# A nanobody against Sporichthya acyl carrier protein

The binder, a nanobody, covers a surface of Sporichthya acyl carrier protein where short helices and adjoining loops set hydrophobic side chains among many acidic ones.

Target sequence: MTTDARISADAEVLDVVRRLITEVVGEEYLLDLEIGRETSFEDDLEMESIEFVKFGSRLTAHYGGGVDFAAFLADKDLDEIIEMRVGTVVDYVIAATS

Starting nanobody, numbered sequentially along the chain: QVQLVESGGGSVQAGGSLRLSCAASGNTGSIDTMGWFRQAPGKEREGVAALIVIDGGGYYADSVKGRFTVSLDNAKNTVYLQMNSLKPEDTALYYCAADEGGPLLSPFRNGEPDYWGQGTQVTVSA

In silico complex, binder last:
Amino acid sequence: MTTDARISADAEVLDVVRRLITEVVGEEYLLDLEIGRETSFEDDLEMESIEFVKFGSRLTAHYGGGVDFAAFLADKDLDEIIEMRVGTVVDYVIAATS
Amino acid sequence: QVQLVESGGGSVQAGGSLRLSCAASGNTGSIDTMGWFRQAPGKEREGVAALIVIDGGGYYADSVKGRFTVSLDNAKNTVYLQMNSLKPEDTALYYCAADEGGPLLSPFRNGEPDYWGQGTQVTVSA
Repeated sequence: MTTDARISADAEVLDVVRRLITEVVGEEYLLDLEIGRETSFEDDLEMESIEFVKFGSRLTAHYGGGVDFAAFLADKDLDEIIEMRVGTVVDYVIAATS
Repeated sequence: QVQLVESGGGSVQAGGSLRLSCAASGNTGSIDTMGWFRQAPGKEREGVAALIVIDGGGYYADSVKGRFTVSLDNAKNTVYLQMNSLKPEDTALYYCAADEGGPLLSPFRNGEPDYWGQGTQVTVSA
């Protein structure tokens, strides 16, 4: 993957992740929040456990084949999941789809 | 109100296995996570494993990952903890816990789930 293709993929994946988060938590909860790579699912988004699972399911459905969010999480311990940032998910999707 | 009742504790030699059960009753429809804590003598209570009900998959503290498995029987509202390759340091009072929608899995790190069982003792001898 070239550097320009990586920059484009990063922006595209972040945009998809942003939309899927919005669909799950609702637009009204995000009015004053700019979602970026550094955004924390717990601390910034205050995402509930059920919402996080729904987000993962939608992410897997959107990208298909190479993306299995449940399998990705199976490698993580409790602390890694609780502390997870949006950028970690973006990086996973890029790796899984390249 | 939700009641949690643990069972399955006991004594076992190192390397052995035990299976804990936790039956939930009452108004269980709003529970979104269930899991297990443990407290050894002289130590703080620590989260061991948690399960998000709609996912069915388990999430674990680093110290038990690969040895313990949490699972759910939705029909019985019962969560299980299968403990394999037990070590003396796993000796503790084990508590079932349930939460009604806290953020992510942090109730199972911070010790603040909504409901607690009374605990079941697990003793692992060298």

At the outset, the binder's CDR3 puts L104 and L105 against a patch formed by target F52, L78, I81 and I82. CDR2 covers target S49, I50, V53 and L73, and framework residues Y60 and K65 hydrogen-bond to the target's backbone.

All structures and effects here come from comparing predictions, and none is measured. Each candidate is built from, and judged against, the best design so far, called the template. Changes always refer to binder residues.

## The CDR3 tip and its CDR2 neighbours

L104M on the binder: predicted binding goes up against the starting design. The leucine contacts target E42, F52, I81 and I82. Methionine gives up I82 but adds side-chain contact with F41 and M47, while its backbone keeps the hydrogen bonds to M47 and S49. A longer, unbranched side chain probably follows this hydrophobic recess more easily. This candidate becomes the template.

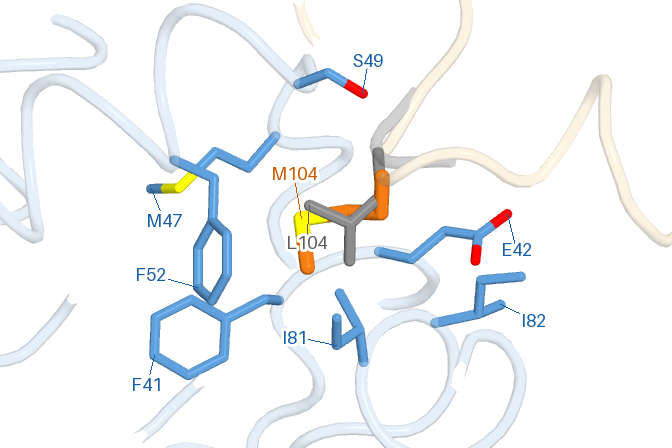
L104M, with the old side chain in gray, the new one in orange, and target residues including F41, M47 and F52 in blue. The close-ups each come from a single predicted structure, whose polar contacts are dashed; only those that persist from model to model count as bonds in the text.

Binding-wise, the I54S+R109H variant is predicted to be badly impaired. In the template, I54 lies against target I50 and V53, and R109 forms a salt bridge with D79. The candidate has no reliable placement on the target. Serine offers little hydrophobic surface and histidine is shorter than arginine and mostly neutral, so either could be responsible.

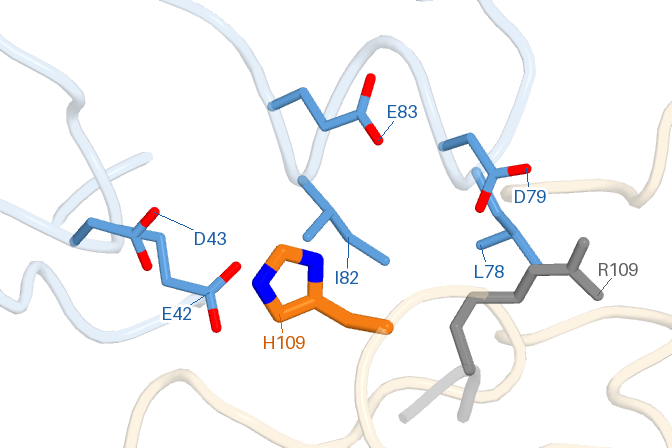
R109H overlaid on the template's pose, near target L78, D79 and I82.

I52T+G101S likely makes the binder much looser than the template. I52 in CDR2 rests on target S49 and V53, while G101 in CDR3 only grazes E48. No convincing complex emerges. Threonine may cover V53 less well, or serine may restrict the loop.

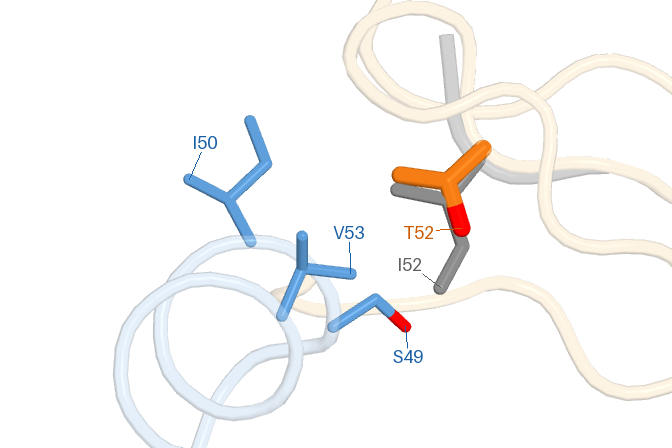
I52T overlaid on the template's pose, beside target S49, I50 and V53.

## Along the CDR3 loop

The model suggests that G102K+M104I+F108W+N110F leaves affinity far lower than before. M104 is the main contact affected: G102 skims target E48 and S49, F108 skims L78, and N110 has no stable partner. With the position of the binder now uncertain, the four effects cannot be separated.

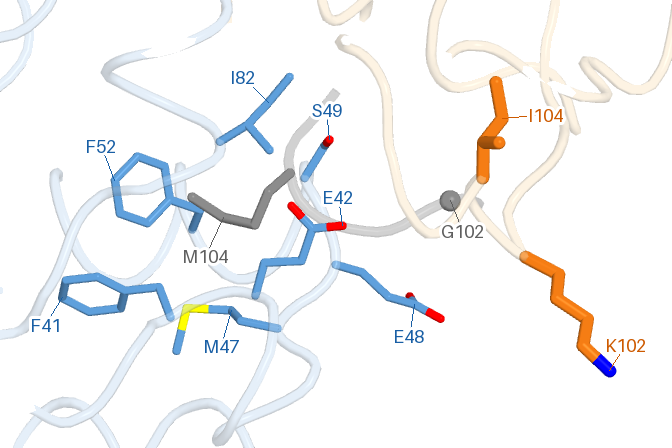
M104I and G102K overlaid on the template's pose, with target M47, E48, S49 and F52.

A50L+G102T+P103T+F108V on the binder: predicted binding falls sharply. P103 sits against target E42, while A50 and F108 are at the margin of L78. The model cannot settle on a complex. Replacing both the glycine and the proline just ahead of M104 may reshape the tip, though the other changes could contribute.

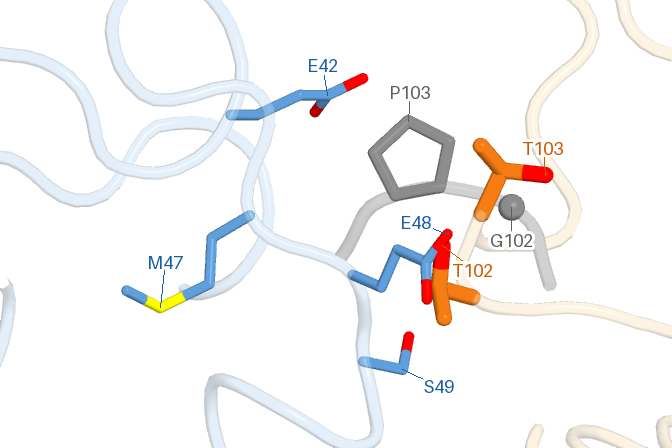
G102T and P103T overlaid on the template's pose, near target E42, M47, E48 and S49.

For G101R+G102N+S106V+R109K, computed binding is severely impaired, with no dependable pose. Valine cannot reproduce the side-chain hydrogen bond from S106 to target E42, and two flexible glycines disappear. Lysine keeps the positive charge that R109 presents to D79, but its own effect is hidden among the others.

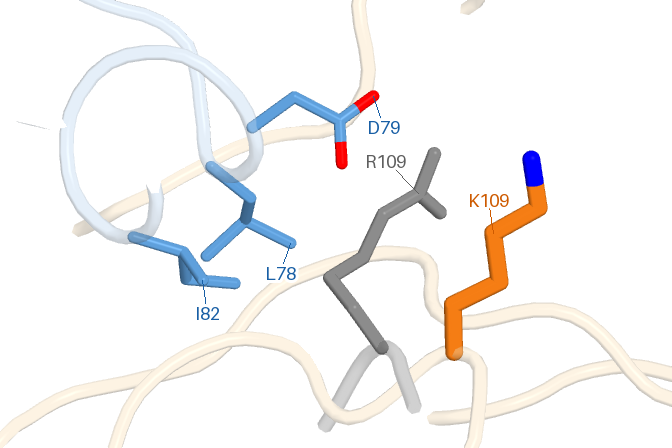
R109K overlaid on the template's pose, beside target L78, D79 and I82.

I54R+G102Y likely gives a much looser binder. A charged side chain replaces the isoleucine covering target I50 and V53, and a large ring replaces the glycine next to E48. The binder loses its defined position, plausibly through mismatched chemistry, crowding or both.

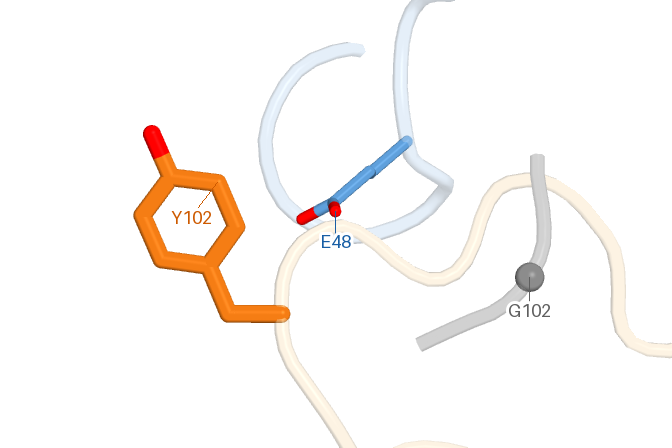
G102Y overlaid on the template's pose, next to target E48.

## Position 59 and the patch around target L78

The model suggests that Y59F+G102L+S106V+R109F leaves affinity far below the template's. Y59 in CDR2 spans target L73, L78 and I81, and phenylalanine keeps its ring. The CDR3 changes are more drastic, adding bulk at 102 and removing the groups that bond to target E42 and D79. No trustworthy pose remains to show which matters.

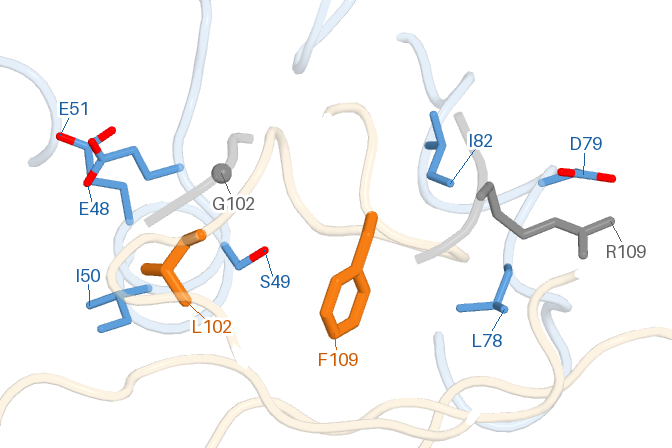
G102L and R109F overlaid on the template's pose, with target E48, S49, D79 and I82.

Y59D+G102R on the binder: predicted binding drops steeply, and the pose is unresolved. Aspartate would bring a negative charge to the hydrophobic surface that Y59 covers. Arginine might seem suited to target E48, but it also takes away G102, so the cause stays ambiguous.

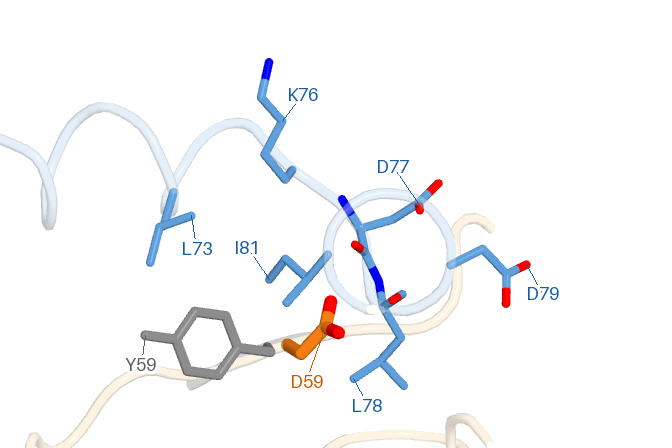
Y59D overlaid on the template's pose, among target L73, D77, L78 and I81.

Binding-wise, the D55I+Y59T variant is predicted to be impaired. The binder shifts on the target. T59 keeps L78 and hydrogen-bonds to D79, but loses the tyrosine's contacts with L73 and I81. Position 55 moves from target V53 to S49, and binder I52 leaves S49 and V53 for L78. The new polar contacts apparently do not repay the lost hydrophobic coverage.

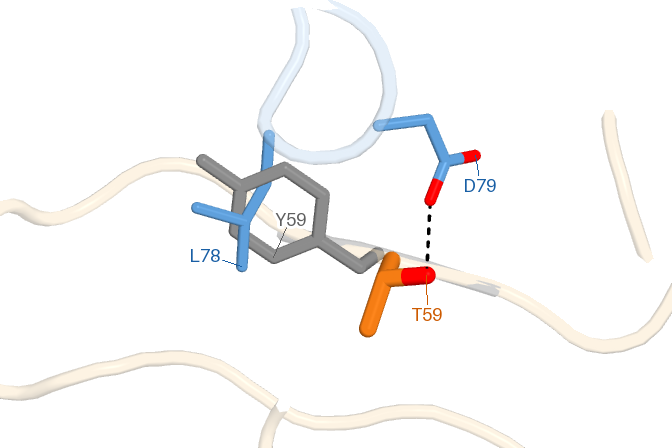
Y59T near target L78 and D79, with the template overlaid on the candidate's pose.

## The acidic rim at target E42 and E48

T33I+S106G likely loosens binding greatly. T33 in CDR1 only brushes target S49, and S106 hydrogen-bonds to E42. The predicted placement becomes unreliable. Glycine may make CDR3 too mobile, or isoleucine may fit poorly in CDR1.

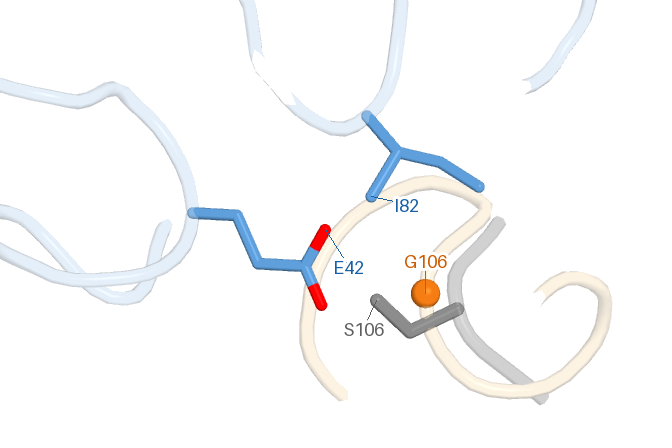
S106G beside target E42 and I82.

The model suggests that S106E alone leaves affinity far lower than before. A small hydrogen-bond donor facing target E42 becomes a longer, negatively charged side chain, and no credible complex forms. Repulsion and crowding are both reasonable explanations.

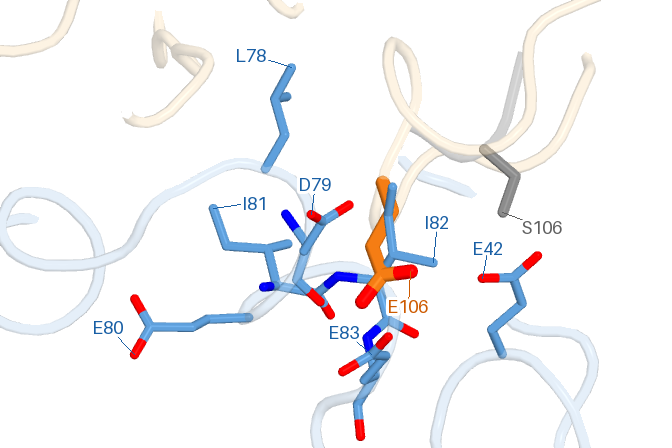
S106E overlaid on the template's pose, with target E42, D79, I82 and E83.

D32K+E112K on the binder: predicted binding goes far down. D32 in CDR1 touches target I50 and sits near the like charge of E48, while E112 in CDR3 has no lasting contact. Reversing both charges looks sensible against an acidic target, yet the pose becomes uncertain. The contacts do not explain why.

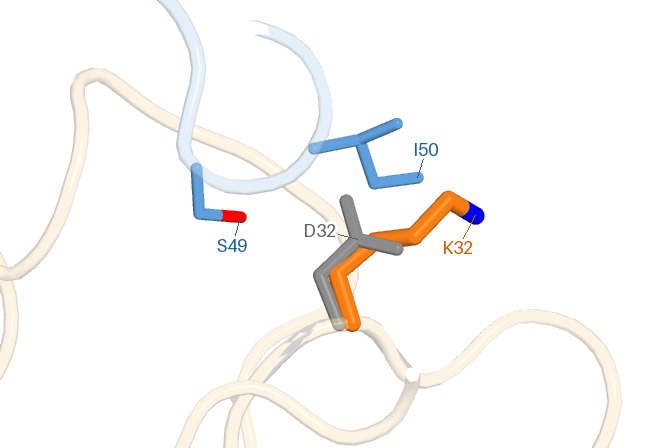
D32K near target S49 and I50.

## The periphery and the loop facing target S49

Binding-wise, the G57A+D99N variant is predicted to be improved. Neither position, in CDR2 and CDR3 respectively, holds a steady target contact before or after. Elsewhere, binder D32 trades target I50 for a hydrogen bond to S49, and M104 trades side-chain contact with F41 and M47 for E48 and S49. The benefit is presumably indirect, through loop shape or reduced negative charge. Both changes join L104M in the template.

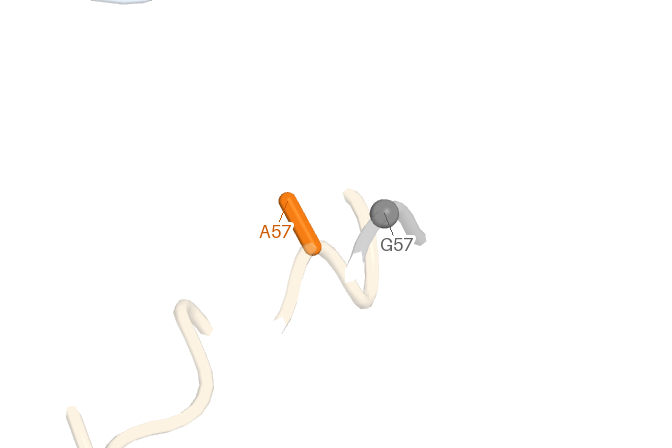
G57A, with no target residue close enough to be drawn.

M104I likely makes the binder much looser than this template. Isoleucine keeps the backbone bond to target M47 and the contact with F52, and exchanges E48 and S49 for F41, E42 and M47. Binder G102 gains a backbone bond to S49, but hydrogen bonds from D32 to S49, and from the L105 and S106 backbones to E42, disappear. Branching next to the backbone may disturb the loop in a way that leucine and methionine do not.

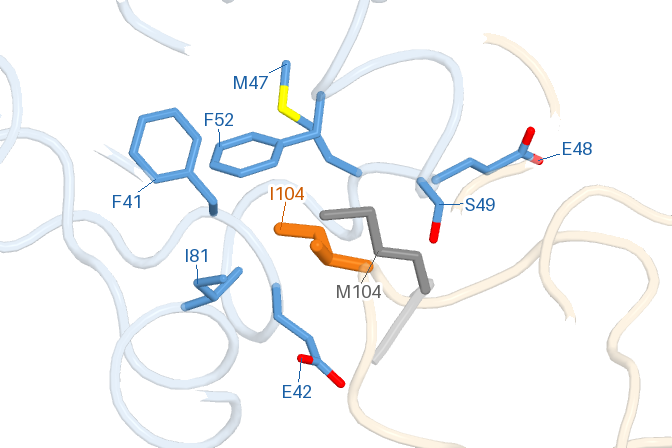
M104I among target F41, E42, M47, S49 and F52.

The model suggests that G101P+F108L leaves affinity much lower. G101 and F108 make only glancing contact, with target E48 and L78 respectively, yet the candidate has no well-defined pose. Proline's rigidity or the loss of the aromatic ring could alter how CDR3 folds.

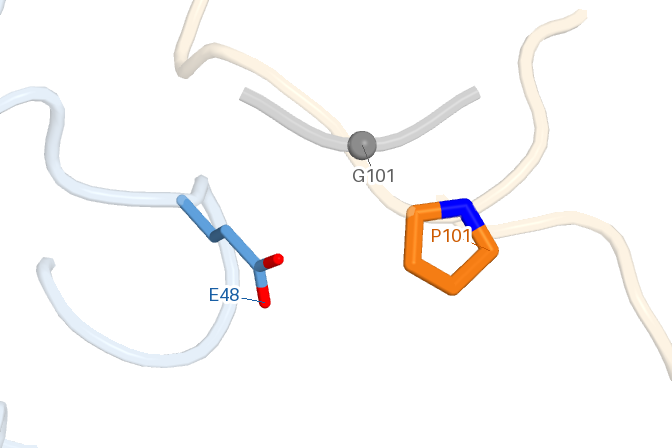
G101P overlaid on the template's pose, next to target E48.

G29S+D32K+E100V+P107M on the binder: predicted binding goes far up. Positions 29, 100 and 107 have no steady target contact in either design, and K32 only grazes S49, where D32 made a hydrogen bond. Binder P103 gains target E46, F108 settles against L78, and R109 moves its salt bridge from D79 to D43. M104 loses E48, and S106 loses its hydrogen bond to E42.

Removing two acidic residues and a proline may ease repulsion and let CDR3 resettle, but no single change can be credited. D32K also appeared in the much weaker pair with E112K, so its value may depend on context. All four changes enter the template.

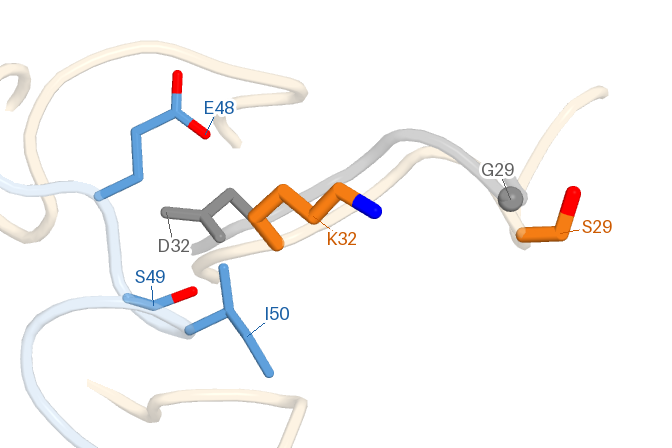
D32K and G29S, with target E48, S49 and I50.

For G102L alone, computed binding is severely impaired. The glycine scarcely meets target E48, but with leucine there the model finds no secure pose. Every candidate that replaces G102 fares far worse, and this one isolates the position. The loop probably needs glycine's small size or backbone freedom.

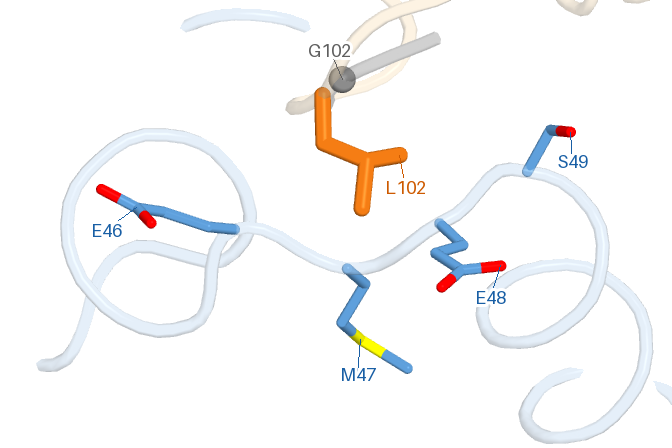
G102L overlaid on the template's pose, beside target E46, M47, E48 and S49.

## The whole interface

The best design carries G29S+D32K+G57A+D99N+E100V+L104M+P107M. Its modelled interface is confident, and its predicted binding is far better than that of the starting nanobody.

Final sequence: QVQLVESGGGSVQAGGSLRLSCAASGNTSSIKTMGWFRQAPGKEREGVAALIVIDGAGYYADSVKGRFTVSLDNAKNTVYLQMNSLKPEDTALYYCAANVGGPMLSMFRNGEPDYWGQGTQVTVSA

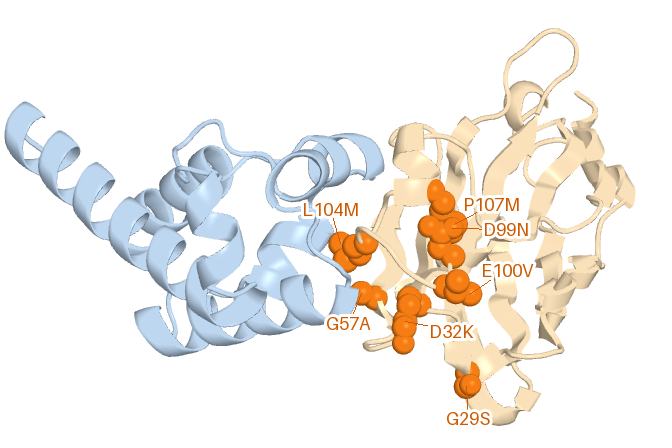
The final complex, with the target in pale blue, the binder in pale orange and side chains that differ from the start as orange spheres.

The predictions favor a CDR3 tip with flexible, hydrophobic M104 against target S49 and F52, and L105 across L78, I81 and I82. Their backbones hydrogen-bond to target M47 and E42. Binder P103 covers E42 and E46, F108 adds to the L78 patch, and R109 offers a long positive side chain to D43.

In CDR2, the favored design keeps hydrophobic I54 on target I50 and aromatic Y59 on L73 and I81, although these positions were only changed in combinations. Framework Y60 bonds to the backbone of target L78, and K65 to that of A74, D75 and K76.

The predictions favor keeping glycine at 102 and a small, neutral residue at 106, and avoiding isoleucine at 104 and glutamate at 106. Fewer acidic residues around the binder's periphery may suit this target, but added positive charge alone does not ensure better predicted binding.